Q: The target is a serine hydrolase family protein from Bacteria candidate phyla, possibly a single domain of it.

Target sequence: MKNALILHGIMGRAGGNWMQWLHDELTKRSYKVLMPQLPNPDHPDRNGWLGFLKNITKDIDFLQLTIVGHSLGVTSALDLIESENKVLKLLISVSGFSKPYGLELNEYFLKIKKIDMKKAGSLIKKVVVIHSDNDPYVAQWALKDLADSFGVDPIIIKNGGHINSDAGFTKFPLLLELLKEK

Starting minibinder: VLDDILDLMNEVDSLSRKQIQRRVRRIVQRMRDSGGSSSEKRRVHRALIRLQRRLRRRRGIHFEI

Modelled complex:
């Protein structure tokens, strides 16, 4: 069974931005799709998000799991991967990061824990990192650092902003191409 | 940055959706670039949450980061 986990970021909601569209497209393609509402999204507890994710994925074979995360949702995906110590099929990061970059909105969350990126990388069969060249919220160095940590070249979306609804992304067809190519 | 948030809260009914989106983007970018004490940053964060809730309530606008 092909499984997908779609994760929103801080102040986000299940099905926000391009996520509802992706959920619907993957469902048509016979994926079992998890698209949760992470608890207290306006001021999340990092351990609370991790515990929630561990619970909803406890019966999922990670070798058959693709995680698609947006922004801070990618940080929580990495927490899950590191904590479960299971090999994941595919991680797609959209505007994701793993380190604090000076934004108070999420700095308290990011400083709780430092992810062992070597360990996380060793637990993921394939990583795709996507970000724009002009994200208004996330520092470019933090976006680049994620790709560098995995030793991959990022896919750069010119003028893509935060790759959210505000930037025009209520659909994101590239994601389907990436899922097909594996 | 706090004044920017409070100004926008007072203008939510009079601005277009595009104007609101531009204002929110600028606010978050300034939050990233600004210094300040931990207490000042917490005040800004709480104000942004209140702004988000008002936009949802008054305009049906959801901004996500």
């Amino acid at each position: 069974m092909k499984n997908a986990l779609i994760l929103h970021g801080i102040m986000g909601r299940a099905g926000g931005n391009w996520m509802q569209w992706l959920h619907d497209e993957l469902t048509k393609r016979s994926y079992k799709v998890l698209m949760p509402q992470l608890p207290n999204p306006d001021h999340p507890d990092r351990n609370g998000w991790l515990g929630f994710l561990k619970n909803i994925t406890k019966d999922i074979d990670f070798l058959q799991l693709t995680i698609v995360g947006h922004s801070l949702g990618v940080t929580s995906a990495l927490d899950l991967i590191e904590s479960e110590n299971k090999v994941l099929k595919l991680l797609i990061s959209v505007s994701g990061f793993s380190k604090p970059y000076g934004l108070e909105l999420n700095e308290y969350f990011l400083k709780i824990k430092k992810i062992d990126m070597k360990k996380a990388g060793s637990l993921i069969k394939k990583v795709v990192v996507i970000h724009s060249d002009n994200d208004p919220y996330v520092a470019q160095w933090a976006l680049k650092d994620l790709a560098d940590s995995f030793g991959v070249d990022p896919i750069i979306i010119k003028n893509g902003g935060h790759i959210n609804s505000d930037a025009g992304f209520t659909k994101f067809p590239l994601l389907l191409e990436l899922l097909k190519e594996k | 940055v706090l004044d920017d948030i409070l100004d926008l809260m007072n203008e939510v009914d009079s601005l277009s959706r595009k104007q609101i989106q531009r204002r929110v983007r600028r606010i978050v970018q300034r939050m990233r670039d600004s210094g300040g004490s931990s207490s000042e940053k917490r005040r800004v964060h709480r104000a942004l949450i209140r702004l988000q809730r008002r936009l949802r309530r008054r305009r049906g606008i959801h901004f996500e980061i």

A: All structures and outcomes here are computed, and no experiment backs what is said about binding.

Q: The first mutation is E64Q. Glu64, in the binder's tail loop, rests against the target's Gly12 and hydrogen-bonds to Asn17 and, through its backbone, to Asn164. What happens?

A: The design is predicted to bind more weakly and has no reliable pose. Glutamine keeps roughly the shape but drops the negative charge, so the charge probably matters.

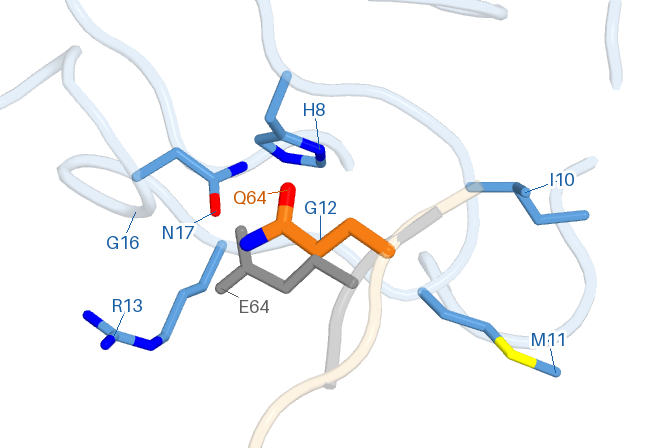
E64Q near the target's Gly12, Arg13 and Asn17, with the old side chain gray, the new one orange and target residues blue. In every panel, a dashed line is a polar contact in that particular model; the description keeps to bonds found in a majority of the models.

Q: What about I49V? Ile49, in the binder's third helix, lies against the target's Asp42.

A: Predicted binding is about the same. Valine still reaches Asp42, so the extra carbon of isoleucine seems dispensable.

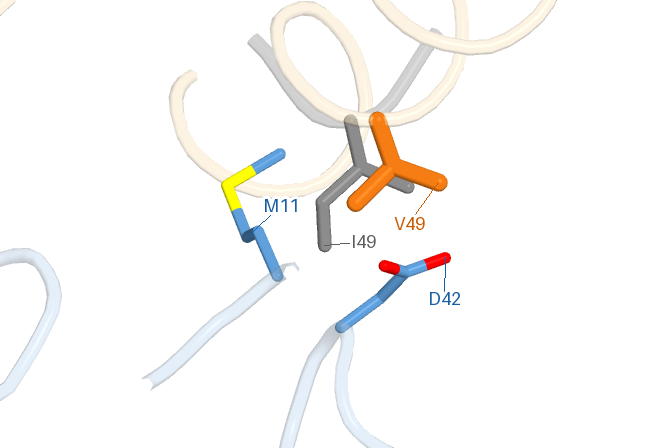
I49V with the target's Met11 and Asp42.

Q: Arg25, in the binder's second helix, leans on the target's Pro136 and Tyr137. How does R25S fare?

A: It leaves predicted binding essentially unchanged. Serine only grazes Pro136, but the binder's Arg17 gains a salt bridge to the target's Asp166, and its Gln21 a hydrogen bond to that residue's backbone. These may offset the lost packing.

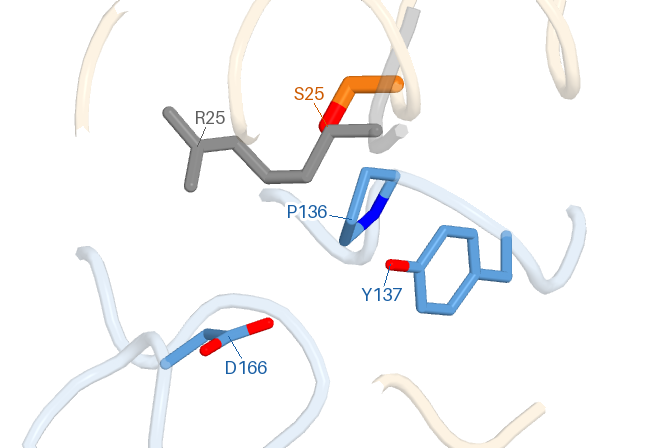
R25S with the target's Pro136, Tyr137 and Asp166.

Q: And L48E? Leu48, in the binder's third helix, packs against the target's Met11 and Leu105.

A: This is a poorer predicted binder, with no dependable placement on the target. Burying a carboxylate against two hydrophobic side chains probably costs water contacts that nothing replaces.

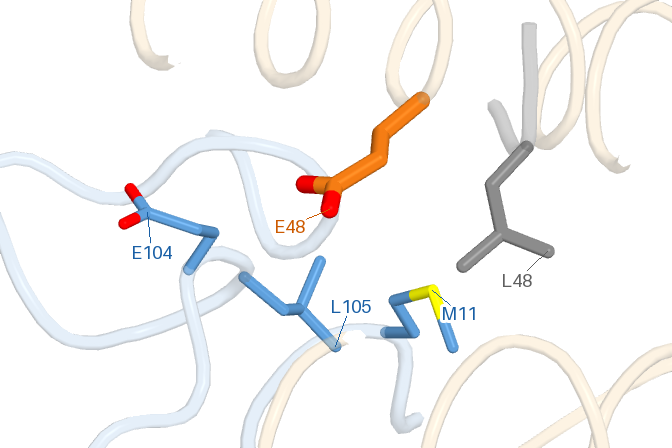
L48E with the target's Met11, Glu104 and Leu105.

Q: Phe63, in the binder's tail, also touches the target's Met11. What does F63S do?

A: The prediction is for weaker binding, and the pose is uncertain. Serine is small and polar, and likely removes hydrophobic surface that helps seat the tail.

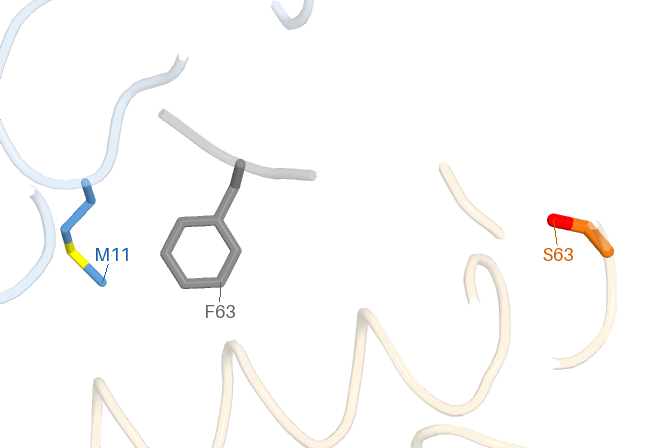
F63S laid onto the incumbent's pose, beside the target's Met11.

Q: Arg32, in the binder's second helix, contacts the target's Tyr101 and Leu103. What comes of R32F?

A: It is about level with the incumbent in predicted binding, though its pose is too uncertain to say whether the ring takes over those contacts.

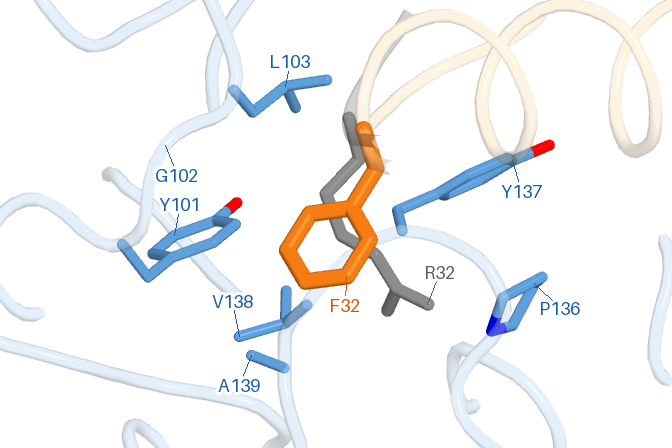
R32F with the target's Tyr101, Leu103 and Tyr137.

Q: Arg53, in the binder's third helix, forms a salt bridge with the target's Asp42. What about R53L?

A: That design is predicted to bind more weakly, and no trustworthy pose emerges. Leucine cannot pair with a carboxylate, so the lost salt bridge is the likely cause.

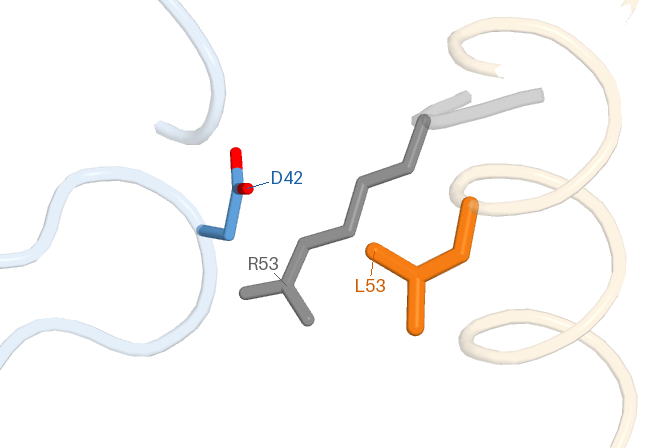
R53L with the target's Asp42.

Q: How about E64R, replacing the binder glutamate that meets the target's Gly12, Asn17 and Asn164?

A: It makes a poorer predicted binder, without a settled pose. Arginine is longer and reverses the charge, which fits the idea that this site prefers an acid.

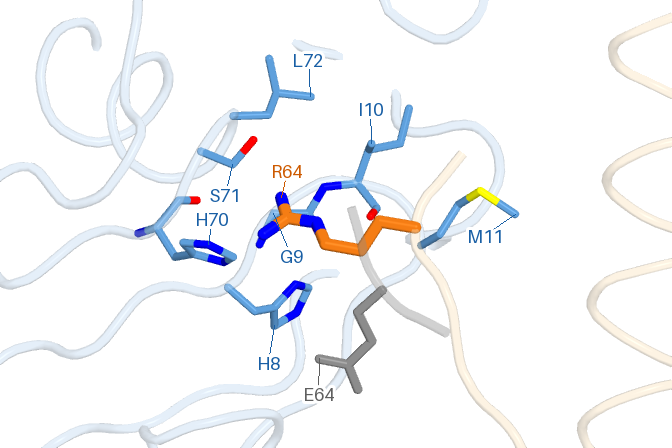
E64R laid onto the incumbent's pose, near the target's Ile10, Met11, His70 and Ser71.

Q: His45, in the binder's third helix, sits against the target's His43, Glu104 and Leu105. What does H45M change?

A: Predicted binding hardly moves. Methionine keeps His43 and Leu105 and trades Glu104 for the target's Tyr108, apparently an even exchange.

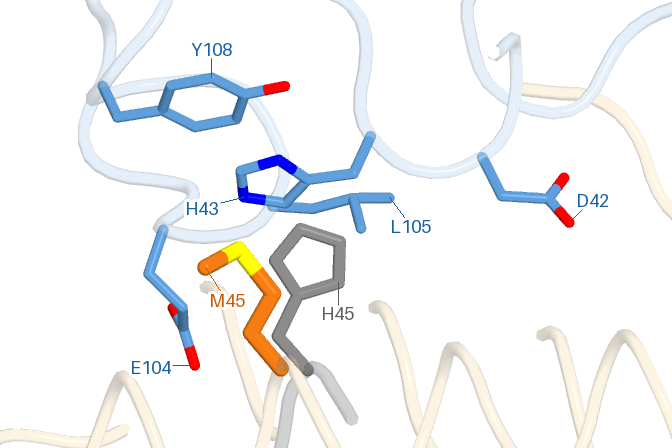
H45M with the target's His43, Glu104, Leu105 and Tyr108.

Q: Arg42, in the same binder helix, has no lasting contact with the target. And R42K?

A: The prediction shows no real difference, although the pose is unreliable. Lysine preserves a long, positively charged side chain, which may be enough.

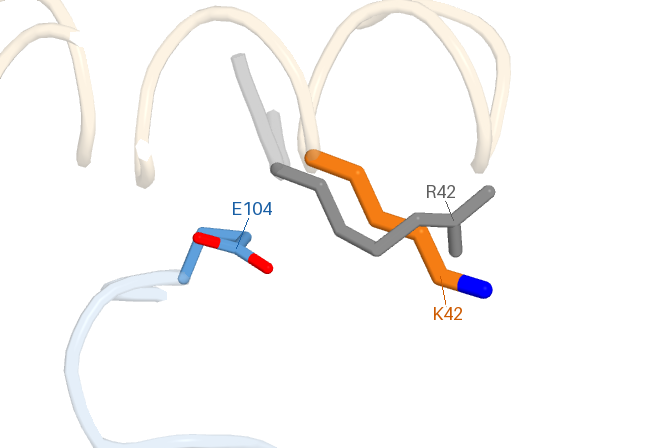
R42K with the target's Glu104.

Q: What does E64V do to the binder position that touches the target's Gly12, Asn17 and Asn164?

A: Binding is predicted to be weaker, with no well-defined pose. Valine has neither charge nor side-chain hydrogen bonding. All three replacements remove the carboxylate, so that group is probably what the site needs.

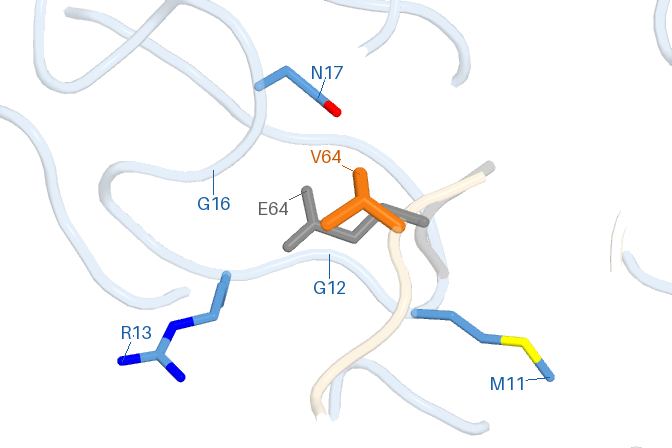
E64V with the target's Gly12, Arg13 and Asn17.

Q: Gln21, in the binder's second helix, rests on the target's Asp166. How does Q21Y compare?

A: It is a comparable predicted binder. Tyrosine still lies against Asp166. The binder's His45 gains contact with the target's Tyr108, and its Arg56 a salt bridge with Asp42, but these bring no evident net benefit.

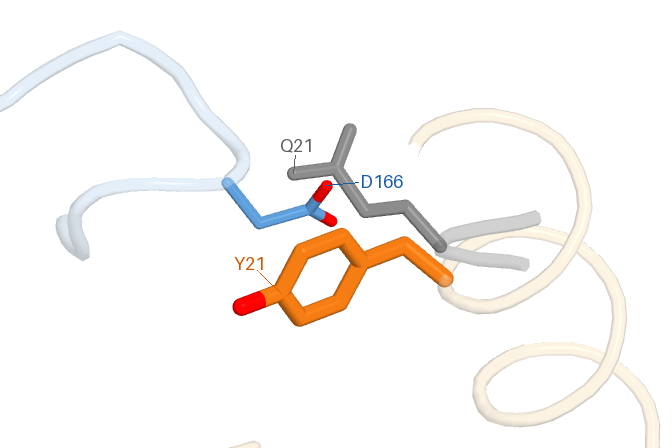
Q21Y with the target's Asp166.

Q: What about R42W, replacing the binder arginine that holds no steady target contact?

A: This one is predicted to bind more weakly and lacks a reliable pose. The contacts do not explain it. Since lysine appears tolerated, the added bulk or the loss of positive charge near the target's Glu104 may be responsible.

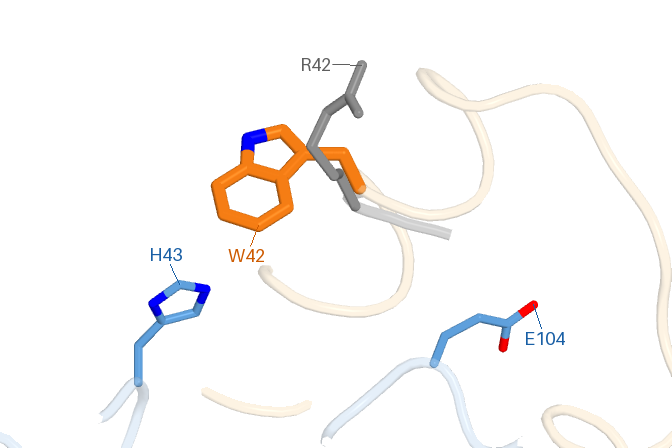
R42W with the target's His43 and Glu104.

Q: And F63L, at the binder phenylalanine lying against the target's Met11?

A: The design is predicted to bind more tightly and becomes the incumbent. Leucine only brushes the target's Ile10, Met11 and Gly12. Elsewhere, the binder's His45 reaches the target's Tyr108, its Ile49 shifts from Asp42 to His43, and its Arg56 forms a salt bridge with Asp42. Similar gains do not help Q21Y, so the cause is unclear. Perhaps leucine lets the binder settle while keeping the hydrophobic character serine lacks.

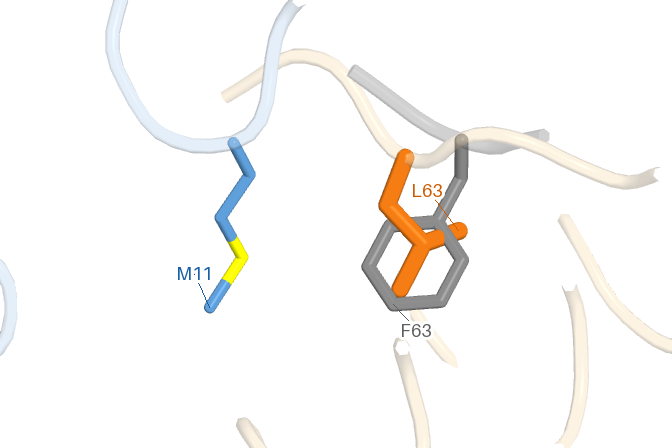
F63L with the target's Met11.

Q: Asp4, in the binder's first helix, makes no regular target contact. What does D4S do on top of F63L?

A: Predicted binding stays much as it is. Serine makes no steady contact either, as expected away from the interface.

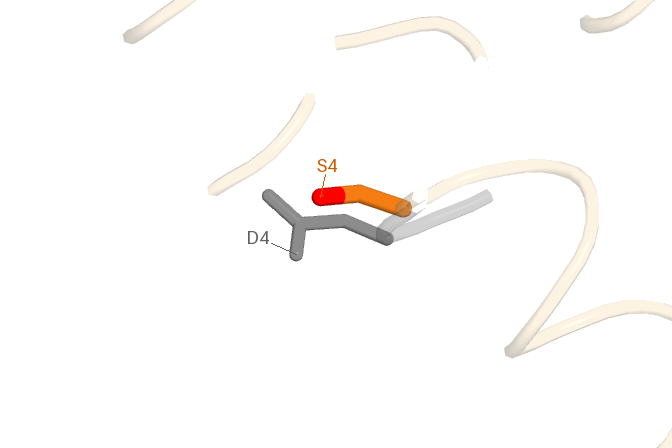
D4S, with no target residue close enough to draw.

Q: What about Q21H, at the binder glutamine next to the target's Asp166?

A: It gives a better predicted binder and is carried forward with F63L. Histidine keeps the Asp166 contact. The binder's Glu64 gains a salt bridge to the target's Arg13 and a hydrogen bond to the backbone of Asn17, while its Ile65 picks up contact with Ile10. A compact polar ring may suit the aspartate better than tyrosine does, though Q21Y is assessed without F63L.

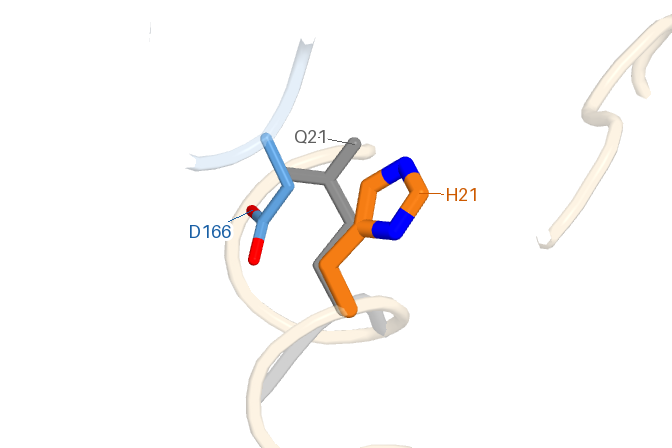
Q21H with the target's Asp166.

Q: Ser38, early in the binder's third helix, has no persistent target contact. How does S38L fare?

A: There is no appreciable change in predicted binding. Leucine also stays clear of the target, so its hydrophobic surface presumably goes unused.

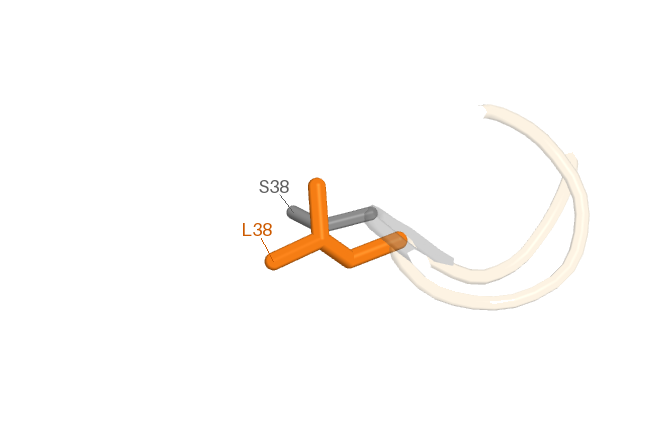
S38L, with no target residue near enough to show.

Q: And L48F, where the binder's leucine meets the target's Met11 and Leu105?

A: This design is predicted to bind far more tightly and takes over as the incumbent. Phenylalanine touches the same residues, probably filling the hydrophobic patch more completely. The binder's Met31 now reaches the target's Leu105, and its His45 packs against Glu104 and hydrogen-bonds to that residue's backbone. The gain comes although the binder's Arg32 and Gln52 lose hydrogen bonds to the backbones of the target's Tyr137 and Met11, respectively, and its Glu64 loses the salt bridge to Arg13.

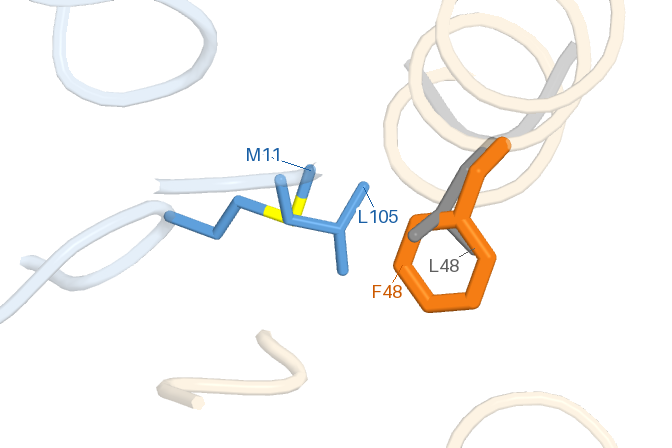
L48F with the target's Met11 and Leu105.

Q: Which design is best overall?

A: The one carrying Q21H/L48F/F63L. It is a far better predicted binder than the start, and its interface is modelled with confidence.

Final sequence: VLDDILDLMNEVDSLSRKQIHRRVRRIVQRMRDSGGSSSEKRRVHRAFIRLQRRLRRRRGIHLEI

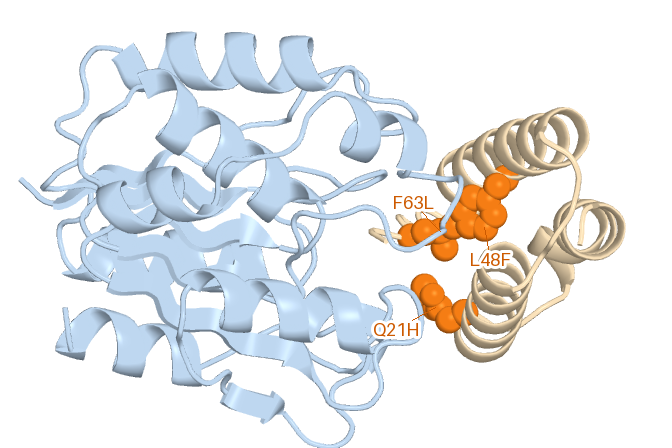
The final complex, with the target pale blue, the binder pale orange and the side chains that differ from the start as orange spheres.

Q: What does this target want from a binder?

A: The predictions favor a large hydrophobic side chain at binder position 48, with phenylalanine the best tried against the target's Met11 and Leu105. They also favor leucine at 63, histidine at 21 beside the target's Asp166, glutamate at 64 by its Gly12 and Asn17, and arginine at 53 paired with its Asp42.

In the final model, the binder's Val28 and Met31 add packing around the target's Leu103, and its Ile65 hydrogen-bonds through its backbone to the target's Ile10 and Ser71, though none of these is varied. Binder positions 4, 25, 38, 45 and 49 tolerate the substitutions tried.

The predictions argue against an acid at binder position 48, serine at 63, tryptophan at 42, and giving up the charge of the binder's Arg53 or Glu64.